# Mutating a minibinder against a marine sediment metallopeptidase domain

The target was a metallopeptidase domain-containing protein from a marine sediment metagenome, possibly one domain of a longer chain. Its site was a largely hydrophobic, mostly helical surface with adjoining strand and loop residues.

Target sequence: MKTIKIGCIDYAVDIVALLEDDERNEIFGQVAYDESKIRILDRLAPQAKIATLWHEVIHAILIEAGFTGDHDEHMVSAIAHGISAVLKNNPKIEIDANNQ

Starting binder, 76 residues: SDEDDYDFPITITRSEEDGKTIYRLRIVDENGEEIVDATLTIDPDGSRELTASQSDEKAEMLKAIAERILRILAAR

All structures and changes in binding described here were computed; none was measured.

In the starting model, the binder's first strand placed I10 on target I79 and I12 on target V86. Its helix ran across the site, from E60 on target F67 to L73 on target W54. Every mutation was in the binder, and each step was compared with the baseline, the best design up to that point.

## Step 1: E17Q and L73D

E17 had no steady target contact, while L73, late in the binder's helix, rested on target W54. Predicted binding was weaker, and the pair was dropped. The variant could not be placed reliably. A carboxylate beside tryptophan is a plausible cause, although E17Q was not tested separately.

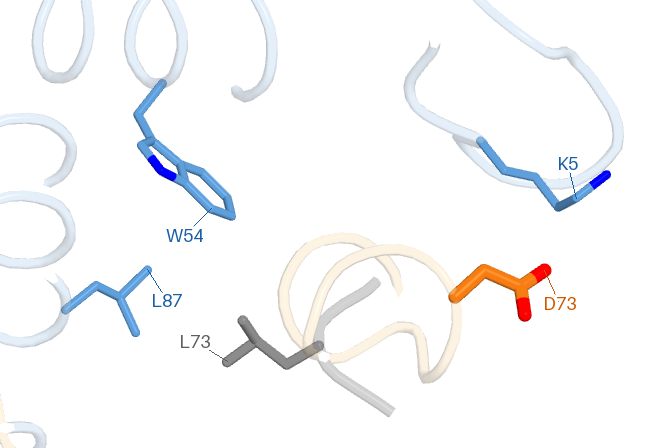
L73D overlaid on the baseline pose near target K5, W54 and L87, with the old side chain gray, the new one orange and target residues blue. In every panel, a dashed line is a polar contact in that particular model; the description keeps to bonds found in a majority of the models.

## Step 2: F8W and K58W

Both positions lay in loops: F8 grazed target A78 and G82, and K58 made no lasting contact. The modelled interaction got weaker, so the baseline stayed. No dependable pose emerged; tryptophan may have been too bulky at either position.

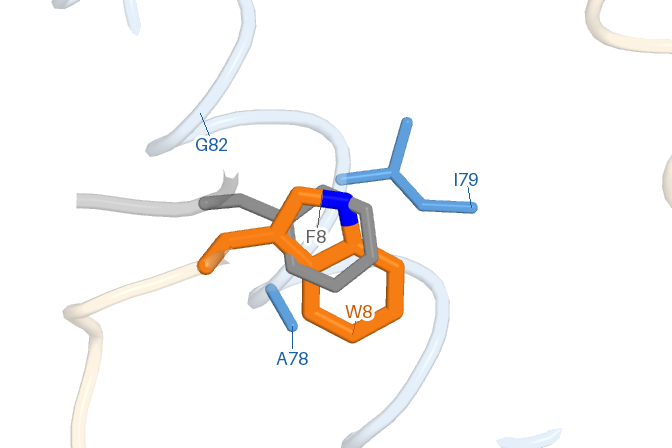
F8W beside target A78, I79 and G82.

## Step 3: I10S

I10, in the first strand, lay against target I79. Serine left predicted binding about the same and was not kept. The pose shifted, with S10 on target G82, while binder I12, I27 and I35 picked up target I93, I79 and A78, respectively. Those contacts probably offset the lost hydrophobic bulk.

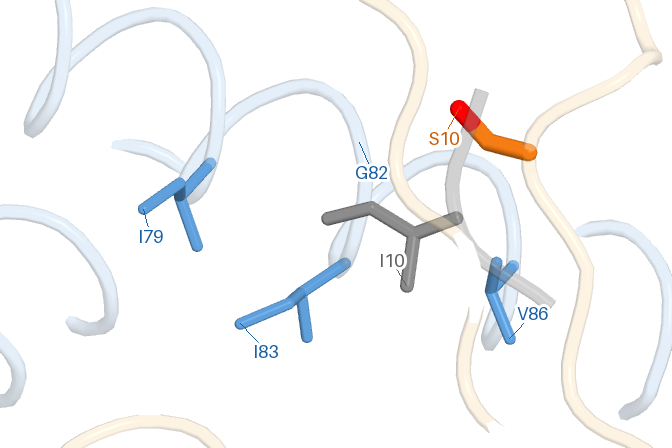
I10S among target I79, G82, I83 and V86.

## Step 4: M61E

M61, in the helix, packed against target L62 and M75. The mutation was predicted to strengthen binding and entered the baseline. E61 kept both contacts and added target F67, while binder I10 gained target G82 and binder I12 gained target I93. Glutamate's methylene groups may have supplied the packing with its charge left exposed; no salt bridge explained the gain.

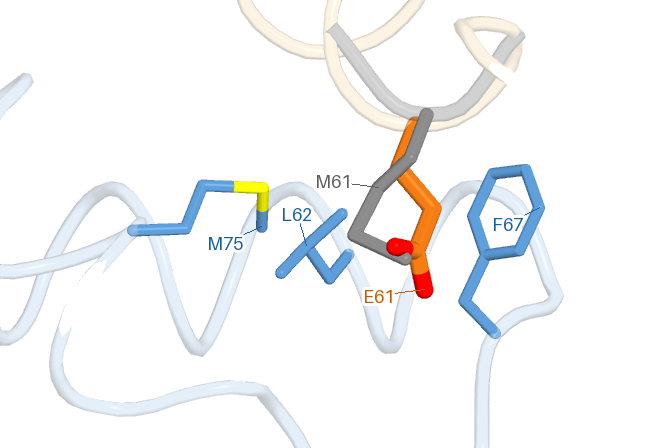
M61E with target L62, F67 and M75.

## Step 5: A64G and A75I

Helical A64 brushed target I61, A65 and F67, and A75, in the terminal loop, brushed target D96. Predicted binding was much weaker, and neither was retained. The complex had no trustworthy pose. Glycine could have loosened the helix, or isoleucine crowded the loop.

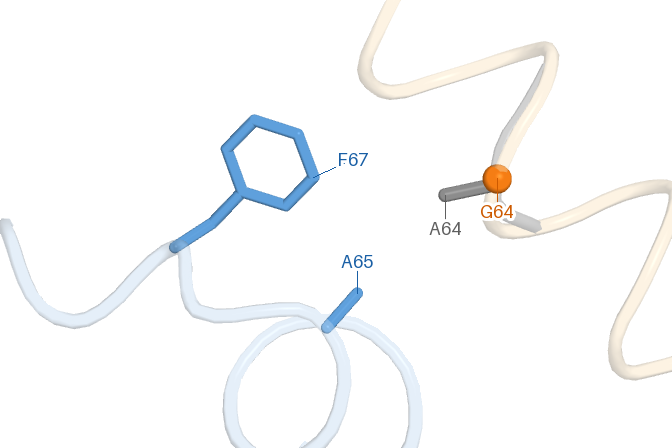
A64G superimposed on the baseline pose beside target A65 and F67.

## Step 6: I42V, D43N and R76Q

I42 and D43, in the third strand, had no stable target contacts; terminal R76 lightly touched target D96 and N98. The modelled interaction weakened sharply, and the set was discarded. The binder's placement became uncertain, which such sparse contacts did not explain.

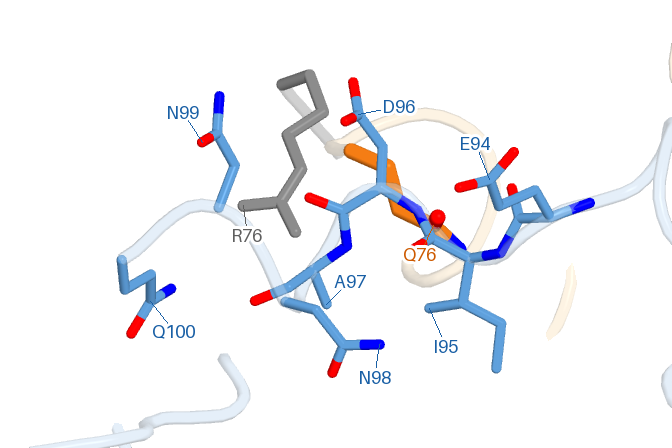
R76Q overlaid on the baseline pose along target E94 to Q100.

## Step 7: Y6F, I65L and A75S

Loop residues Y6 and A75 skimmed target A78 and D96, respectively, while helical I65 packed on target I58 and L62. Together the mutations were predicted to weaken binding greatly, leaving the baseline unchanged. No convincing pose was found. Leucine's different branching may have fitted poorly, but the loop changes could also have mattered.

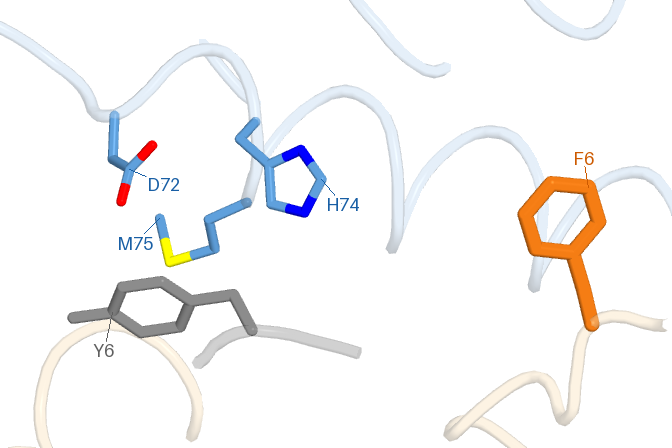
Y6F laid onto the baseline pose near target D72, H74 and M75.

## Step 8: F8Q and I69V

F8 now lay across target M75, A78 and I79, and helical I69 met target W54 and I83. Predicted binding fell steeply, and the pair was set aside. The variant lacked a reliable pose. Both mutations took hydrophobic surface from the interface, either of which could have been costly.

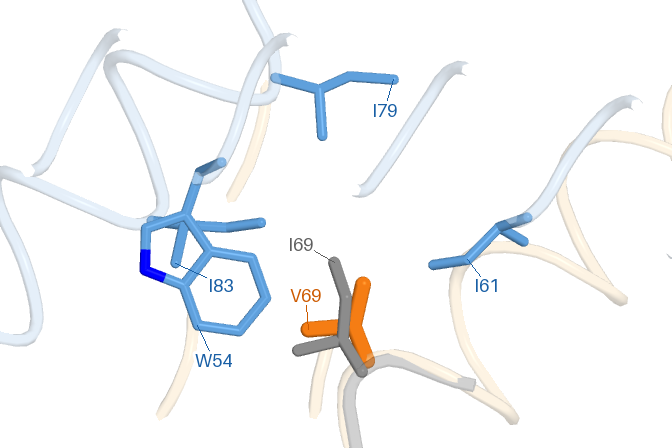
I69V with target W54, I61, I79 and I83.

## Step 9: R68A and R76Q

Helical R68 rested on target I61, its initial salt bridge to target E64 no longer evident. R76 grazed target D96 and N98. The modelled interaction got stronger, and both joined the baseline. A68 still met target I61, and Q76 formed a backbone-to-backbone hydrogen bond with target N98. A small side chain may have allowed closer seating, though the credit could not be divided. R76Q alone now seemed an unlikely cause of the loss in step 6.

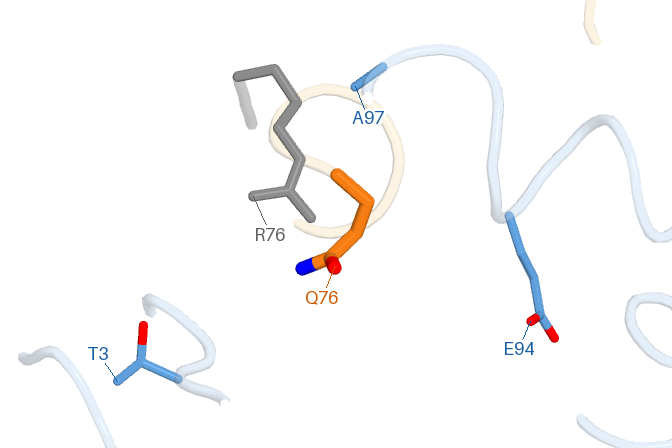
R76Q near target T3, E94 and A97, with the old binder laid onto the new pose.

## Step 10: F8L, Y23F and E60D

F8 covered target M75, A78 and I79; Y23, in the second strand, brushed target D96; helical E60 leaned on target F67. Predicted binding hardly changed, and the baseline was kept. L8 retained only target I79, F23 grazed target I93, and D60 stayed on target F67. Binder I65 also reached target I79, perhaps compensating for the smaller residue at 8.

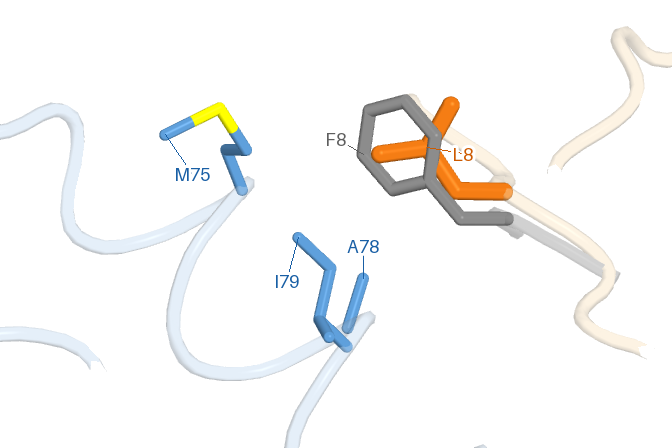
F8L against target M75, A78 and I79.

## Step 11: A64V and A68I

In the helix, A64 lightly touched target I61, A65 and F67, and A68 sat against target I61. Predicted binding was far weaker, so both alanines stayed. No pose could be assigned with confidence. Two β-branched side chains probably crowded a close approach or strained the helix.

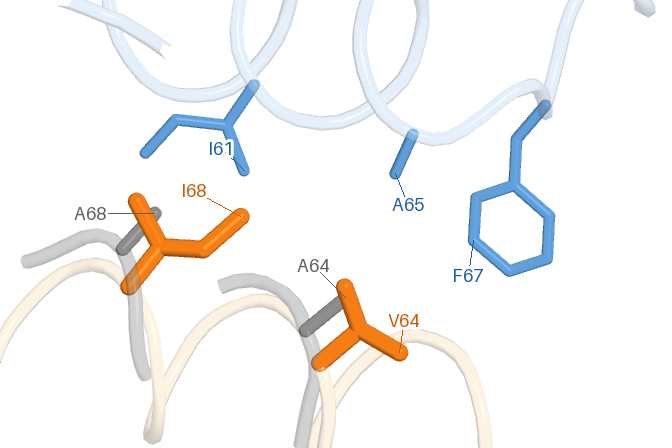
A64V and A68I facing target I61, A65 and F67.

## Step 12: E60K and I69V

E60 packed on target F67, and I69 on target W54 and I83. This pair was predicted to strengthen binding and was carried forward. K60 and V69 kept the same partners, so the contacts offered no clear explanation; lysine may have suited the acidic target better. Since valine was tolerated here, F8Q became the likelier cause of the loss in step 8.

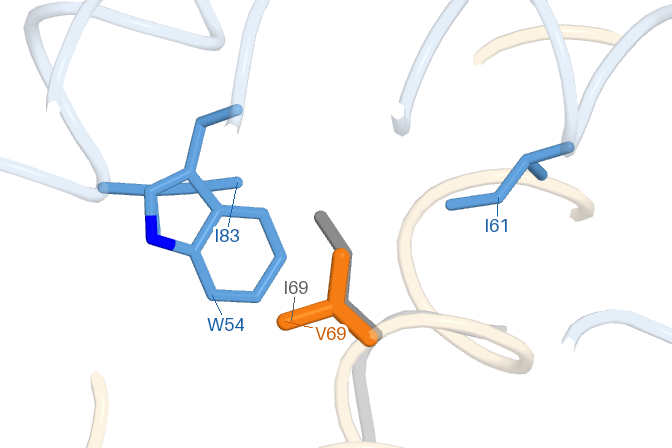
I69V beside target W54, I61 and I83.

## Step 13: L25M, E34V and S53T

None of L25 in the second strand, E34 in a loop or S53 in the fourth strand touched the target consistently. Predicted binding was stronger, and all three were adopted. M25 reached target I83, while V34 and T53 remained out of contact. Methionine's longer, flexible chain was a plausible contributor, though it was not tested alone.

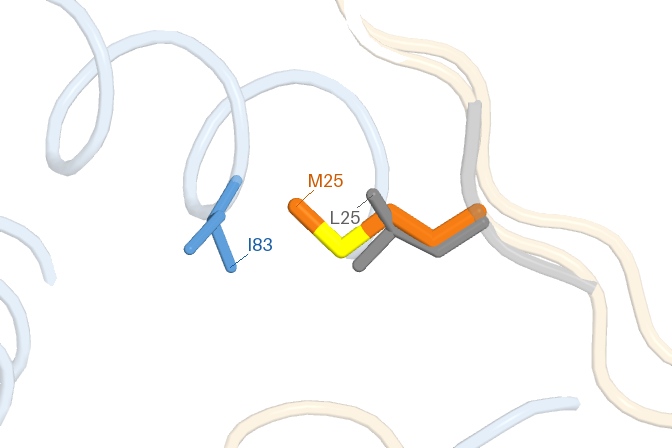
L25M next to target I83.

## Step 14: D4G and T21V

Neither D4, in the opening loop, nor T21, in the second strand, had a steady target contact. The modelled interaction became stronger, making this the baseline. G4 made no lasting contact and V21 only grazed target D96. Binder D7 lost a hydrogen bond to target H74, and binder L73 left target W54. These changes did not account for the gain.

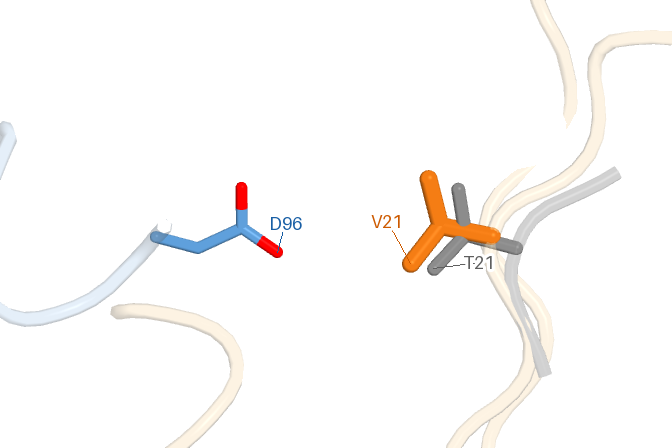
T21V near target D96.

## Step 15: E61A and A74L

In the helix, E61 lay on target L62 and F67, and A74 skimmed target D96. Predicted binding was much weaker, and the pair was rejected. A61 kept only target F67, and L74 had no steady contact. Binder L73 regained target W54, but binder I12 lost target I83. Alanine was probably too short to reach target L62, though A74L may have contributed.

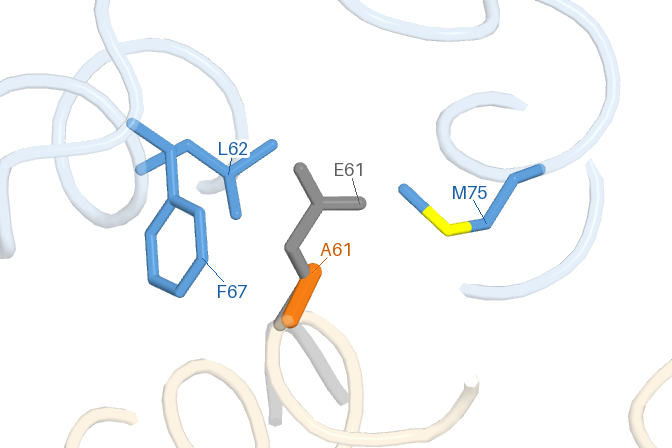
E61A with target L62, F67 and M75.

## Step 16: R14F and Y23E

R14, in the first strand, packed on target I93 and formed a salt bridge with target D96, to which Y23 was hydrogen-bonded. The mutations were predicted to weaken binding and were not kept. Neither new residue held a target contact, and binder I12 lost target I93, although binder L73 returned to target W54. Target D96 had lost both partners, and E23 may also have repelled it.

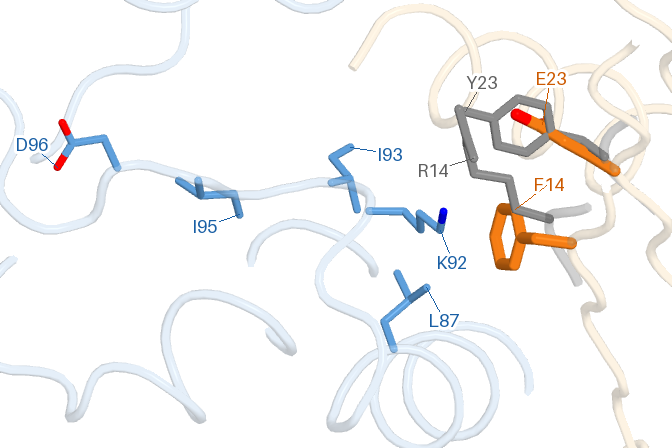
R14F and Y23E near target L87, K92, I93, I95 and D96.

## Step 17: R14M and I65M

R14 engaged target I93 and D96, while I65 packed on target I58 and L62. The modelled interaction got far weaker, and the baseline stood. The pose moved: M14 met target N90 and I93 without a salt bridge, and M65 traded target I58 for I79. Binder I12, M25 and I72 found new partners, but binder F8, I10 and I12 lost target I79, G82 and I93, respectively. Losing the charge pair or isoleucine's shape could each have unseated the binder.

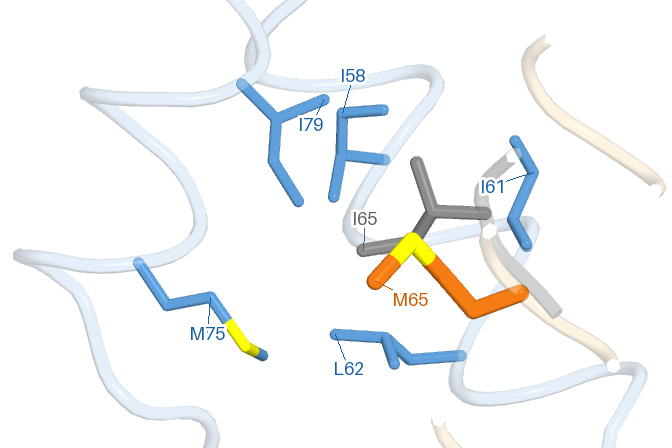
I65M among target I58, I61, L62, M75 and I79.

## The final design

The best design came from step 14 and carried D4G, T21V, L25M, E34V, S53T, E60K, M61E, R68A, I69V and R76Q. Its predicted binding was far stronger than the starting design's, and its interface was modelled with confidence.

Final sequence: SDEGDYDFPITITRSEEDGKVIYRMRIVDENGEVIVDATLTIDPDGSRELTATQSDEKAKELKAIAEAVLRILAAQ

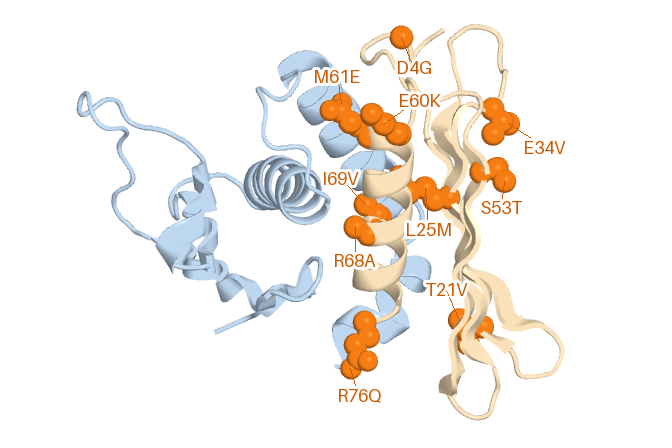
The final complex, with the target pale blue, the binder pale orange and side chains that differ from the start as orange spheres.

## What this target wants from a binder

The predictions favored broad hydrophobic coverage. On the sheet side, binder F8, I10 and I27 converged on target I79, binder M25 met target I83, and binder I12 spanned target I83, V86 and I93. Serine at 10 was tolerated, as was leucine at 8 alongside other changes.

Along the helix, the favored design placed long, charged K60 and E61 against target F67. Aliphatic side chains did the rest: binder L62 on target M75 and I79, I65 on target I58 and L62, V69 on target W54 and I83, I72 on target I4 and W54, and L73 on target L87 and I93. Alanine suited 64 and 68, beside target I61. At the polar edge, target D96 took a salt bridge from binder R14 and a hydrogen bond from binder Y23, and the backbone of binder L73 bonded to that of target A97.

The predictions disfavored variants with glutamine or tryptophan at 8, alanine at 61, glycine at 64, branched residues at 64 and 68, replacements for I65, aspartate at 73, or no arginine at 14. Each came with other mutations, so these cautions remain inferences.